The target is a glyoxalase from Bacteroidota.

Target sequence: MNDRPNDLLRIRPEIKKTKQFDSMSTEERFQNETLRPILKLQNPLLIAVFQRYIEMRKDVFFGLSVTKKLEYIEAALIKDQKFNNTIKGMVVGHFTISEYNAYTTNASALNKRIMTMVVKRIKDQVHLFEKSEKQAVISA

Starting antibody Fv, with heavy chain (HC) and light chain (LC) each numbered sequentially: VH: QVQLVESGGGVVQPGRSLRLSCAASGFTVSDYFMHWVRQTPDRGLEWVAIILSVGGNKFYADSVKGRFTISRDNYKNTLYLQMNSLRAEDTAVYFCARAEFFDPFTSAMVYWGQGTLVTVSS VL: DIQMTQSPSTLSASVGDRVTITCRASQSVSDMLAWYQQKPGKAPKLLIYKASSLHTGVPSRFSGSGSGTEFTLTISGLQPDDFVTYYCLQSFDTNTFGQGTKVEIK

In silico complex, binder last:
Amino acid sequence: MNDRPNDLLRIRPEIKKTKQFDSMSTEERFQNETLRPILKLQNPLLIAVFQRYIEMRKDVFFGLSVTKKLEYIEAALIKDQKFNNTIKGMVVGHFTISEYNAYTTNASALNKRIMTMVVKRIKDQVHLFEKSEKQAVISA
Amino acid sequence: QVQLVESGGGVVQPGRSLRLSCAASGFTVSDYFMHWVRQTPDRGLEWVAIILSVGGNKFYADSVKGRFTISRDNYKNTLYLQMNSLRAEDTAVYFCARAEFFDPFTSAMVYWGQGTLVTVSS
Amino acid sequence: DIQMTQSPSTLSASVGDRVTITCRASQSVSDMLAWYQQKPGKAPKLLIYKASSLHTGVPSRFSGSGSGTEFTLTISGLQPDDFVTYYCLQSFDTNTFGQGTKVEIK
Repeated sequence: MNDRPNDLLRIRPEIKKTKQFDSMSTEERFQNETLRPILKLQNPLLIAVFQRYIEMRKDVFFGLSVTKKLEYIEAALIKDQKFNNTIKGMVVGHFTISEYNAYTTNASALNKRIMTMVVKRIKDQVHLFEKSEKQAVISA
Repeated sequence: QVQLVESGGGVVQPGRSLRLSCAASGFTVSDYFMHWVRQTPDRGLEWVAIILSVGGNKFYADSVKGRFTISRDNYKNTLYLQMNSLRAEDTAVYFCARAEFFDPFTSAMVYWGQGTLVTVSS
Repeated sequence: DIQMTQSPSTLSASVGDRVTITCRASQSVSDMLAWYQQKPGKAPKLLIYKASSLHTGVPSRFSGSGSGTEFTLTISGLQPDDFVTYYCLQSFDTNTFGQGTKVEIK
């Protein structure tokens, strides 16, 4: 039998700063119990997706100063609406239905929180984005 | 309508401190890259500092690094420039500016305030 | 910091003239160069971004070219309002303005 809710919860990594107290706000609880585990789980895919994003844009990112790389990361994730929606879908796609129902009661604020957390995560890992050794092997 | 209004300029002695404010309306200050730029008649425009939107990364011109701090207060929707250890060469009209993005690797300052004068003299 | 050298410092011309202003960078700044216009007592106004892209609302008599270390702003057919000061700005690593070019009526 497919048990999507329990399977999704089972694959999520443990988060050290997750001692939960009933005094937490609903939004803080959702961030700590749902968003942080999903973002940690999705981290390798987020890196791969951003790597491809910058490679498909003529490798301009790789020649930028660190200052400009950080500016680029914000613009790509926040201002490119198609890419923003792709990244949000990668996170929301890991919600249980119960989590999705909770999310919809405050979707605008939680969408902003998701993207803020993703931007900070990608910026913290900016050193990982090096020009691929893989050449433009897909030629006609 | 986007508006930026600088304040806090004035006359101050060398070695003293001053804090400039840039009140923003028509947008949320933390959603954009925000800059400080200064100008003197003899040196023209000089970029001073930037604060990025998410995470608040800050960068400074070498001439002010270690003395000036850019910051913002999202509740008051206001950008700040804390200027410490002021020198005569810091005398300038100070502008705040909001960047606009044209693509992920291209931004430029499009919206500017009218400036506030800082005079550093004995 | 990247140094930007702008020339000439002052340029005398007449209405209708074609003029060219040059900026040189101490190292490559790719195409990350903007041109600004500033009228006396006013804030700078963006003319050109990304070396050659005309900002919305800027008259087509303004054009930009160049990449790497050498850039030009060209004004074809100077108008009375164009006798003001122009600055280039590199944004490749932090930001650095050129020292400005004042366009004066001959």

Nothing here was measured: every structure and outcome is a computed prediction.

## Candidate 1: HC F105A

HC F105, in CDR-H3, lay against target V60 and Y72. With alanine there, the modelled interface improved greatly, and this candidate became the baseline.

Alanine kept only Y72, but HC P104 gained target Y53 and HC D31 gained a backbone hydrogen bond to target K79, while LC F92 lost target G63. Removing the ring may have let the loop settle better.

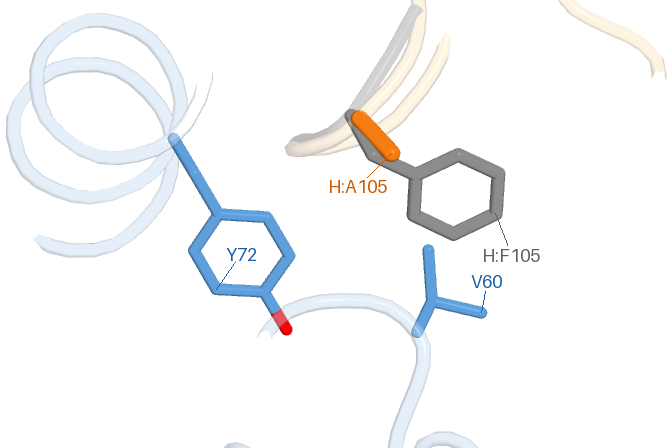
HC F105A beside target V60 and Y72, with the old side chain gray, the new one orange and target residues blue. Here and below, any dashes link polar atoms that lie close in one sampled model; the description keeps to bonds found in a majority of the models.

## Candidate 2: LC S91T

LC S91, in CDR-L3, hydrogen-bonded to target K68 through its backbone. Threonine left the modelled interface essentially unchanged, so the baseline stayed. The bond persisted, as expected for one that does not use the side chain.

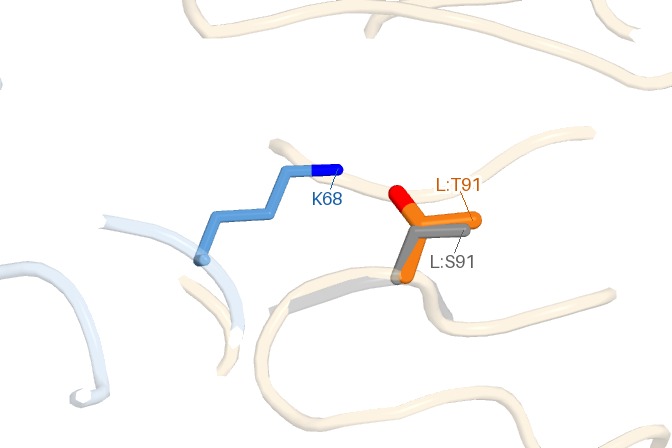
LC S91T beside target K68.

## Candidate 3: HC V54N + A105N

HC V54, in CDR-H2, made backbone hydrogen bonds to target E74 and K123 and nestled against E74, I78, T116 and V119. HC A105 touched target Y72. The modelled interface deteriorated sharply, and the pair was dropped.

HC N54 kept valine's contacts and added a hydrogen bond to target T116, while HC N105 reached target V60. Burying polar amides against largely nonpolar surfaces may have been costly, though neither substitution was tested alone.

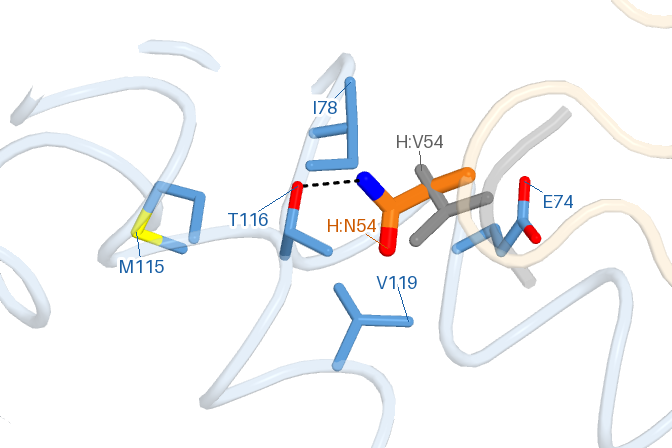
HC V54N among target E74, I78, M115, T116 and V119.

## Candidate 4: HC N57L

The CDR-H2 residue HC N57 formed a hydrogen bond with target K123. Leucine made the modelled interface deteriorate and was not kept. It touched target L70 instead, and this nonpolar contact apparently did not repay the loss of the bond to lysine.

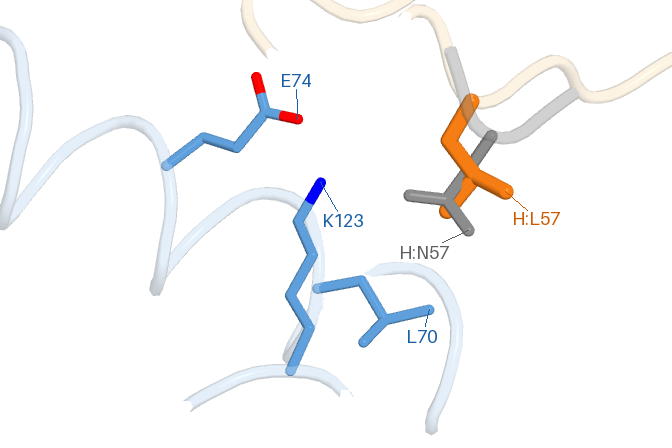
HC N57L near target L70, E74 and K123.

## Candidate 5: LC D93N

LC D93, in CDR-L3, rested against target S65. The modelled interface was about the same with asparagine, and the baseline was retained. The similarly shaped amide made the same contact, suggesting that the negative charge mattered little.

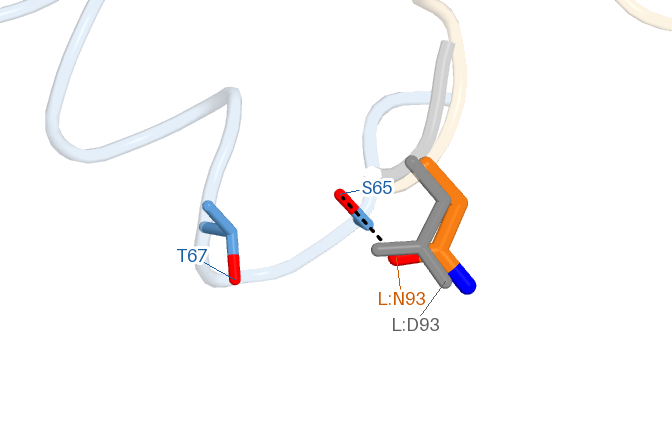
LC D93N near target S65 and T67.

## Candidate 6: HC A105Q

In the baseline, HC A105 touched only target Y72. On substitution with glutamine the modelled interface deteriorated, so alanine stayed.

Glutamine reached target V60 as well, just as phenylalanine and asparagine had. All three belonged to poorer designs, which suggests that this spot favors a small side chain over extra contact.

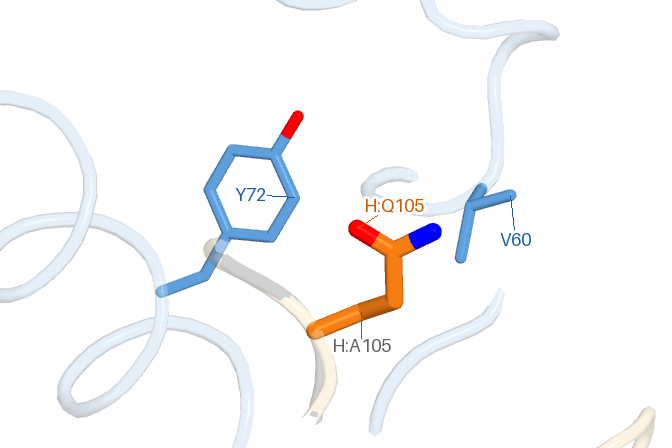
HC A105Q beside target V60 and Y72.

## Candidate 7: HC L52Y

HC L52, in CDR-H2, sat against target L70, E71 and E74. Tyrosine brought no clear change in the modelled interface and was not adopted.

It kept those contacts and hydrogen-bonded to the backbone of target T67 and E71. HC F101 and S107 also gained contact with E71, but HC V54 lost target T116 and HC F101 lost target K79. Gains and losses may have cancelled.

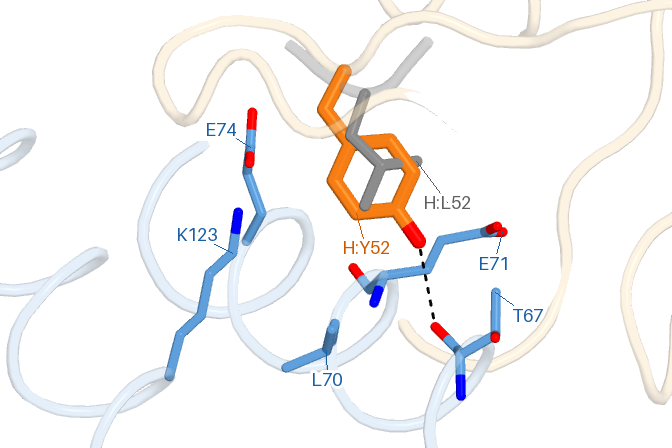
HC L52Y among target T67, L70, E71, E74 and K123.

## Candidate 8: HC V54L + F59M

HC V54 touched target E74, I78, T116 and V119, with backbone bonds to E74 and K123. HC F59, also in CDR-H2, leaned on target T67. Together the substitutions caused the modelled interface to deteriorate, and both were discarded.

HC M59 still met T67, but HC L54 retained only I78 and lost its backbone bonds. Leucine may have fitted the site poorly, although methionine could share the blame.

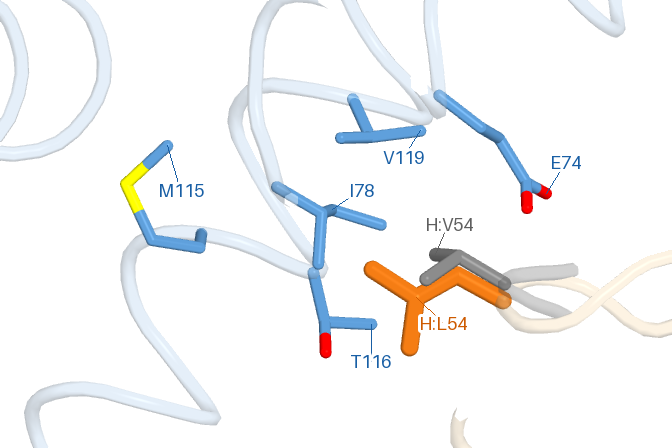
HC V54L among target E74, I78, M115, T116 and V119.

## Candidate 9: HC F59L + LC S91E

HC F59 contacted target T67, and the LC S91 backbone bonded to target K68. Here the modelled interface deteriorated, leaving the baseline in place.

Both contacts survived, but glutamate formed no salt bridge with K68. Elsewhere, HC D31 lost its salt bridge to target K112, HC L52 lost target L70, and LC F92 lost its backbone bond to target S65. These scattered losses suggest a shifted fit that either substitution could have caused.

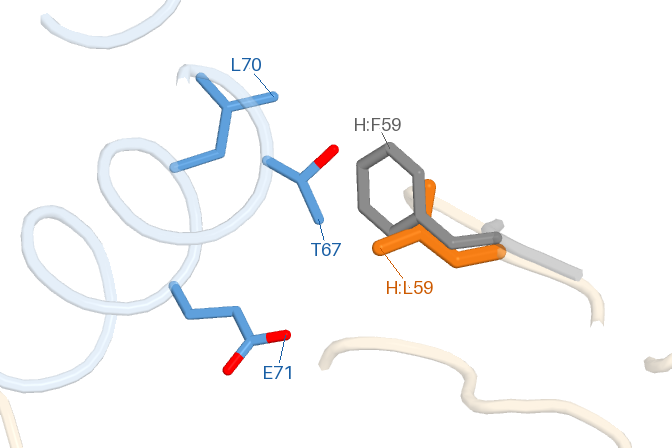
HC F59L near target T67, L70 and E71.

## Candidate 10: HC L52I + F101M

HC L52 lay against target L70, E71 and E74, while HC F101, in CDR-H3, covered target A75 and K79. A severe deterioration of the modelled interface followed, and the pair was rejected. The complex could not be placed reliably, so there were no contacts to explain the result or separate the substitutions.

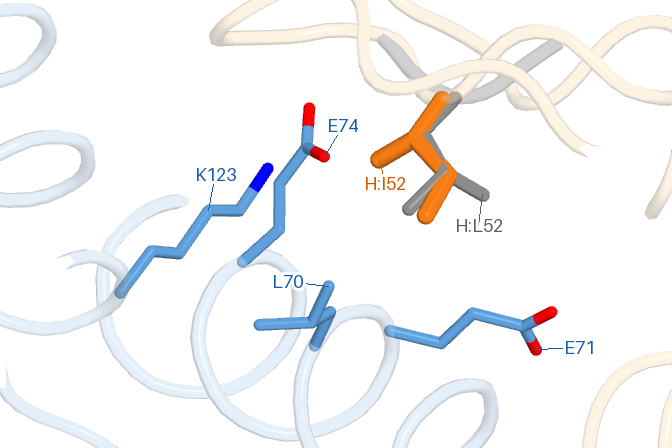
HC L52I with target L70, E71, E74 and K123.

## Candidate 11: HC F101I

This time HC F101, over target A75 and K79, was replaced alone. The modelled interface improved, and isoleucine joined HC A105 in the baseline.

Isoleucine kept both partners, while HC D31 lost its salt bridge to target K112. The contacts do not explain the gain, though a compact aliphatic group may suit this helix surface better than a ring.

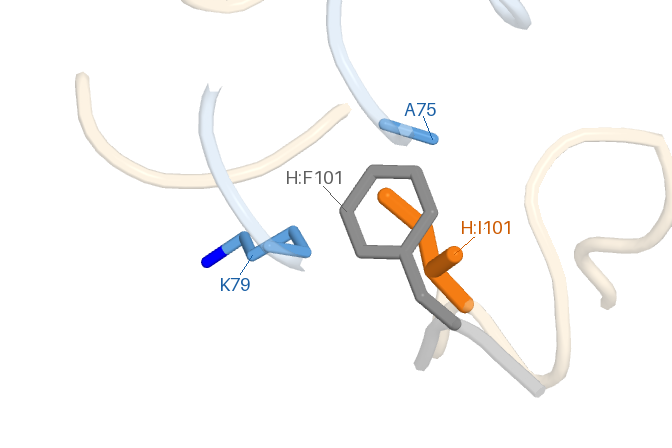
HC F101I beside target A75 and K79.

## Candidate 12: HC G55R

HC G55, in CDR-H2, had no consistent contact with the target. With arginine, the modelled interface deteriorated, and glycine was kept.

Arginine lay along target K120 and formed a salt bridge with target D124. Bringing a positive charge near target K120 and K123 may have cost more than the bridge returned.

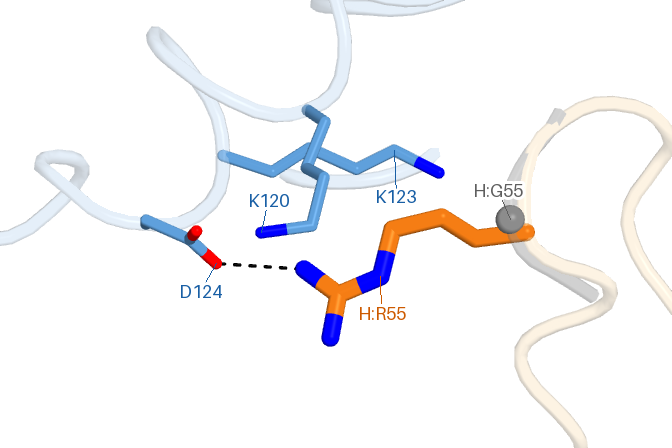
HC G55R near target K120, K123 and D124.

## Candidate 13: HC F33W + G55L

HC F33, in CDR-H1, pressed against target E71 and E74, whereas HC G55 had no steady partner. This pair improved the modelled interface and was carried into the baseline.

Tryptophan kept the old contacts, added target A75 and hydrogen-bonded to E74, as its ring NH allows. Leucine met target V119 and K120, whose long stem offers nonpolar surface. These gains apparently outweighed the loss of backbone bonds from HC D31 to target K79 and HC V54 to target K123, and of HC L52's contact with target L70. Neither substitution can be credited alone.

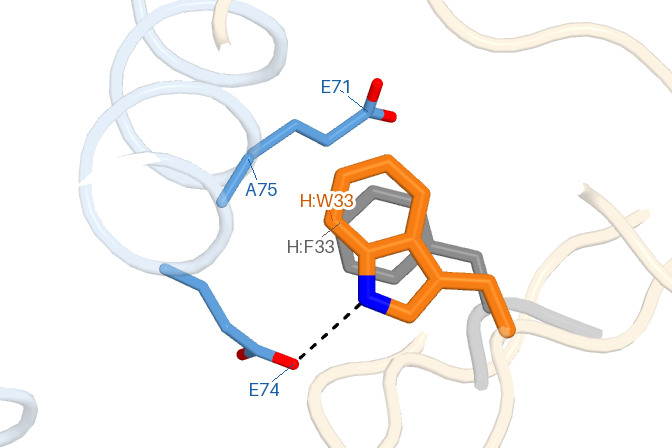
HC F33W beside target E71, E74 and A75.

## Candidate 14: HC I50L + L55W

HC I50, in CDR-H2, only grazed target E71, and HC L55 rested on target V119 and K120. The modelled interface deteriorated with this combination, which was set aside.

HC L50 made fuller contact with E71. HC W55 kept K120 and hydrogen-bonded to the backbone of target T116, but left V119. Tryptophan may have been too bulky here, though its effect was not isolated.

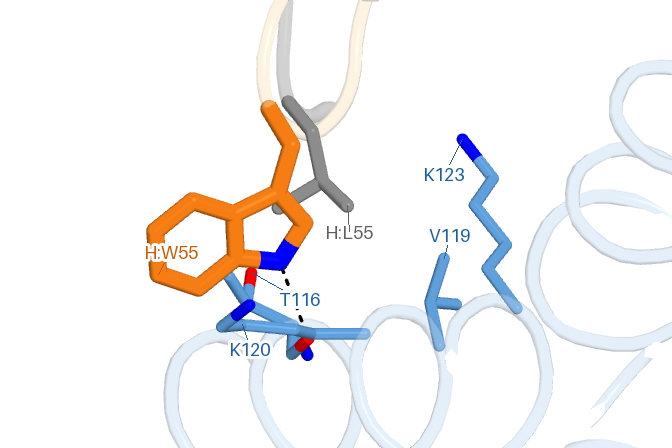
HC L55W among target T116, V119, K120 and K123.

## Candidate 15: HC V54R

HC V54 still touched target E74, I78, T116 and V119, with a backbone bond to E74. The modelled interface held roughly level with arginine, so valine remained.

Arginine kept I78 and hydrogen-bonded to T116 and the backbone of target K112, but gave up E74 and V119. HC W33 also lost its packing against E74. The new polar contacts seem to have roughly balanced these losses.

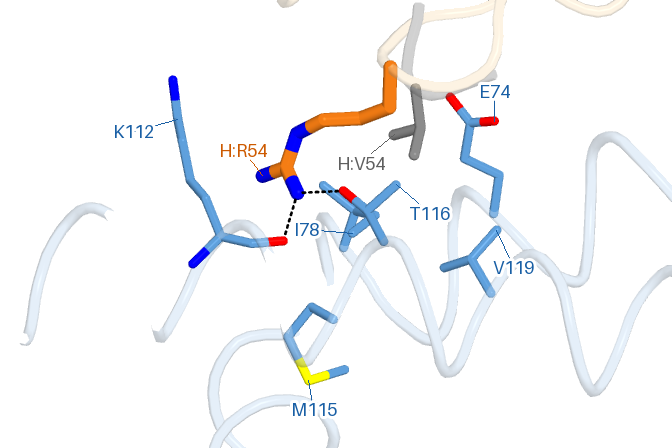
HC V54R among target E74, I78, K112, M115, T116 and V119.

## The final design

Candidate 13 was the best overall, carrying HC F33W + G55L + F101I + F105A. Its modelled interface was confidently predicted and greatly improved over the start.

Final sequence: VH: QVQLVESGGGVVQPGRSLRLSCAASGFTVSDYWMHWVRQTPDRGLEWVAIILSVLGNKFYADSVKGRFTISRDNYKNTLYLQMNSLRAEDTAVYFCARAEIFDPATSAMVYWGQGTLVTVSS VL: DIQMTQSPSTLSASVGDRVTITCRASQSVSDMLAWYQQKPGKAPKLLIYKASSLHTGVPSRFSGSGSGTEFTLTISGLQPDDFVTYYCLQSFDTNTFGQGTKVEIK

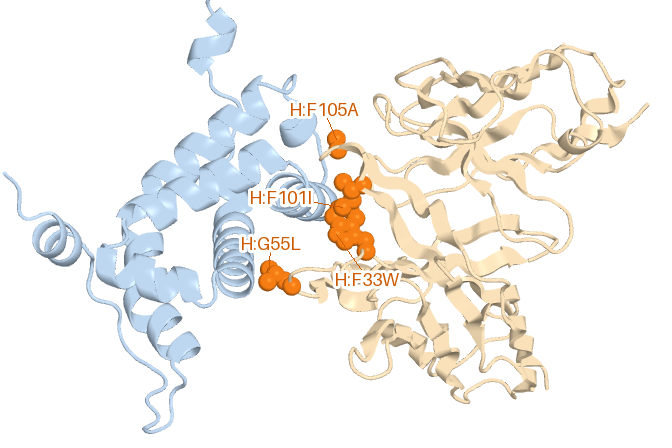
The whole final complex, with the target pale blue, the binder pale orange and side chains that differ from the start as orange spheres.

## What this target wants

The predictions favor a binder centered on the target helix running from T67 to K79. HC W33, S53 and the V54 backbone hydrogen-bonded to target E74, while HC L52 and F59 covered E71, T67 and L70. In CDR-H3, the clearest preferences were a small side chain at HC 105, facing target Y72, and a compact hydrophobic one at HC 101, facing A75 and K79.

Toward the target helix bearing K112 to K123, the models favor valine at HC 54, although arginine was tolerated, and a hydrogen-bonding side chain at HC 57. Leucine at HC 55 helped as a pair with tryptophan at HC 33. HC D31 bridged to target K112 in the final model, though that contact came and went. The LC held target G63, L64 and K68, and accepted conservative substitutions at 91 and 93.

The predictions argue against larger side chains at HC 105, arginine at HC 55 and leucine at HC 57. Replacing HC F59 also fared poorly, though only in pairs. An added hydrogen bond or salt bridge was not enough by itself to improve the modelled interface.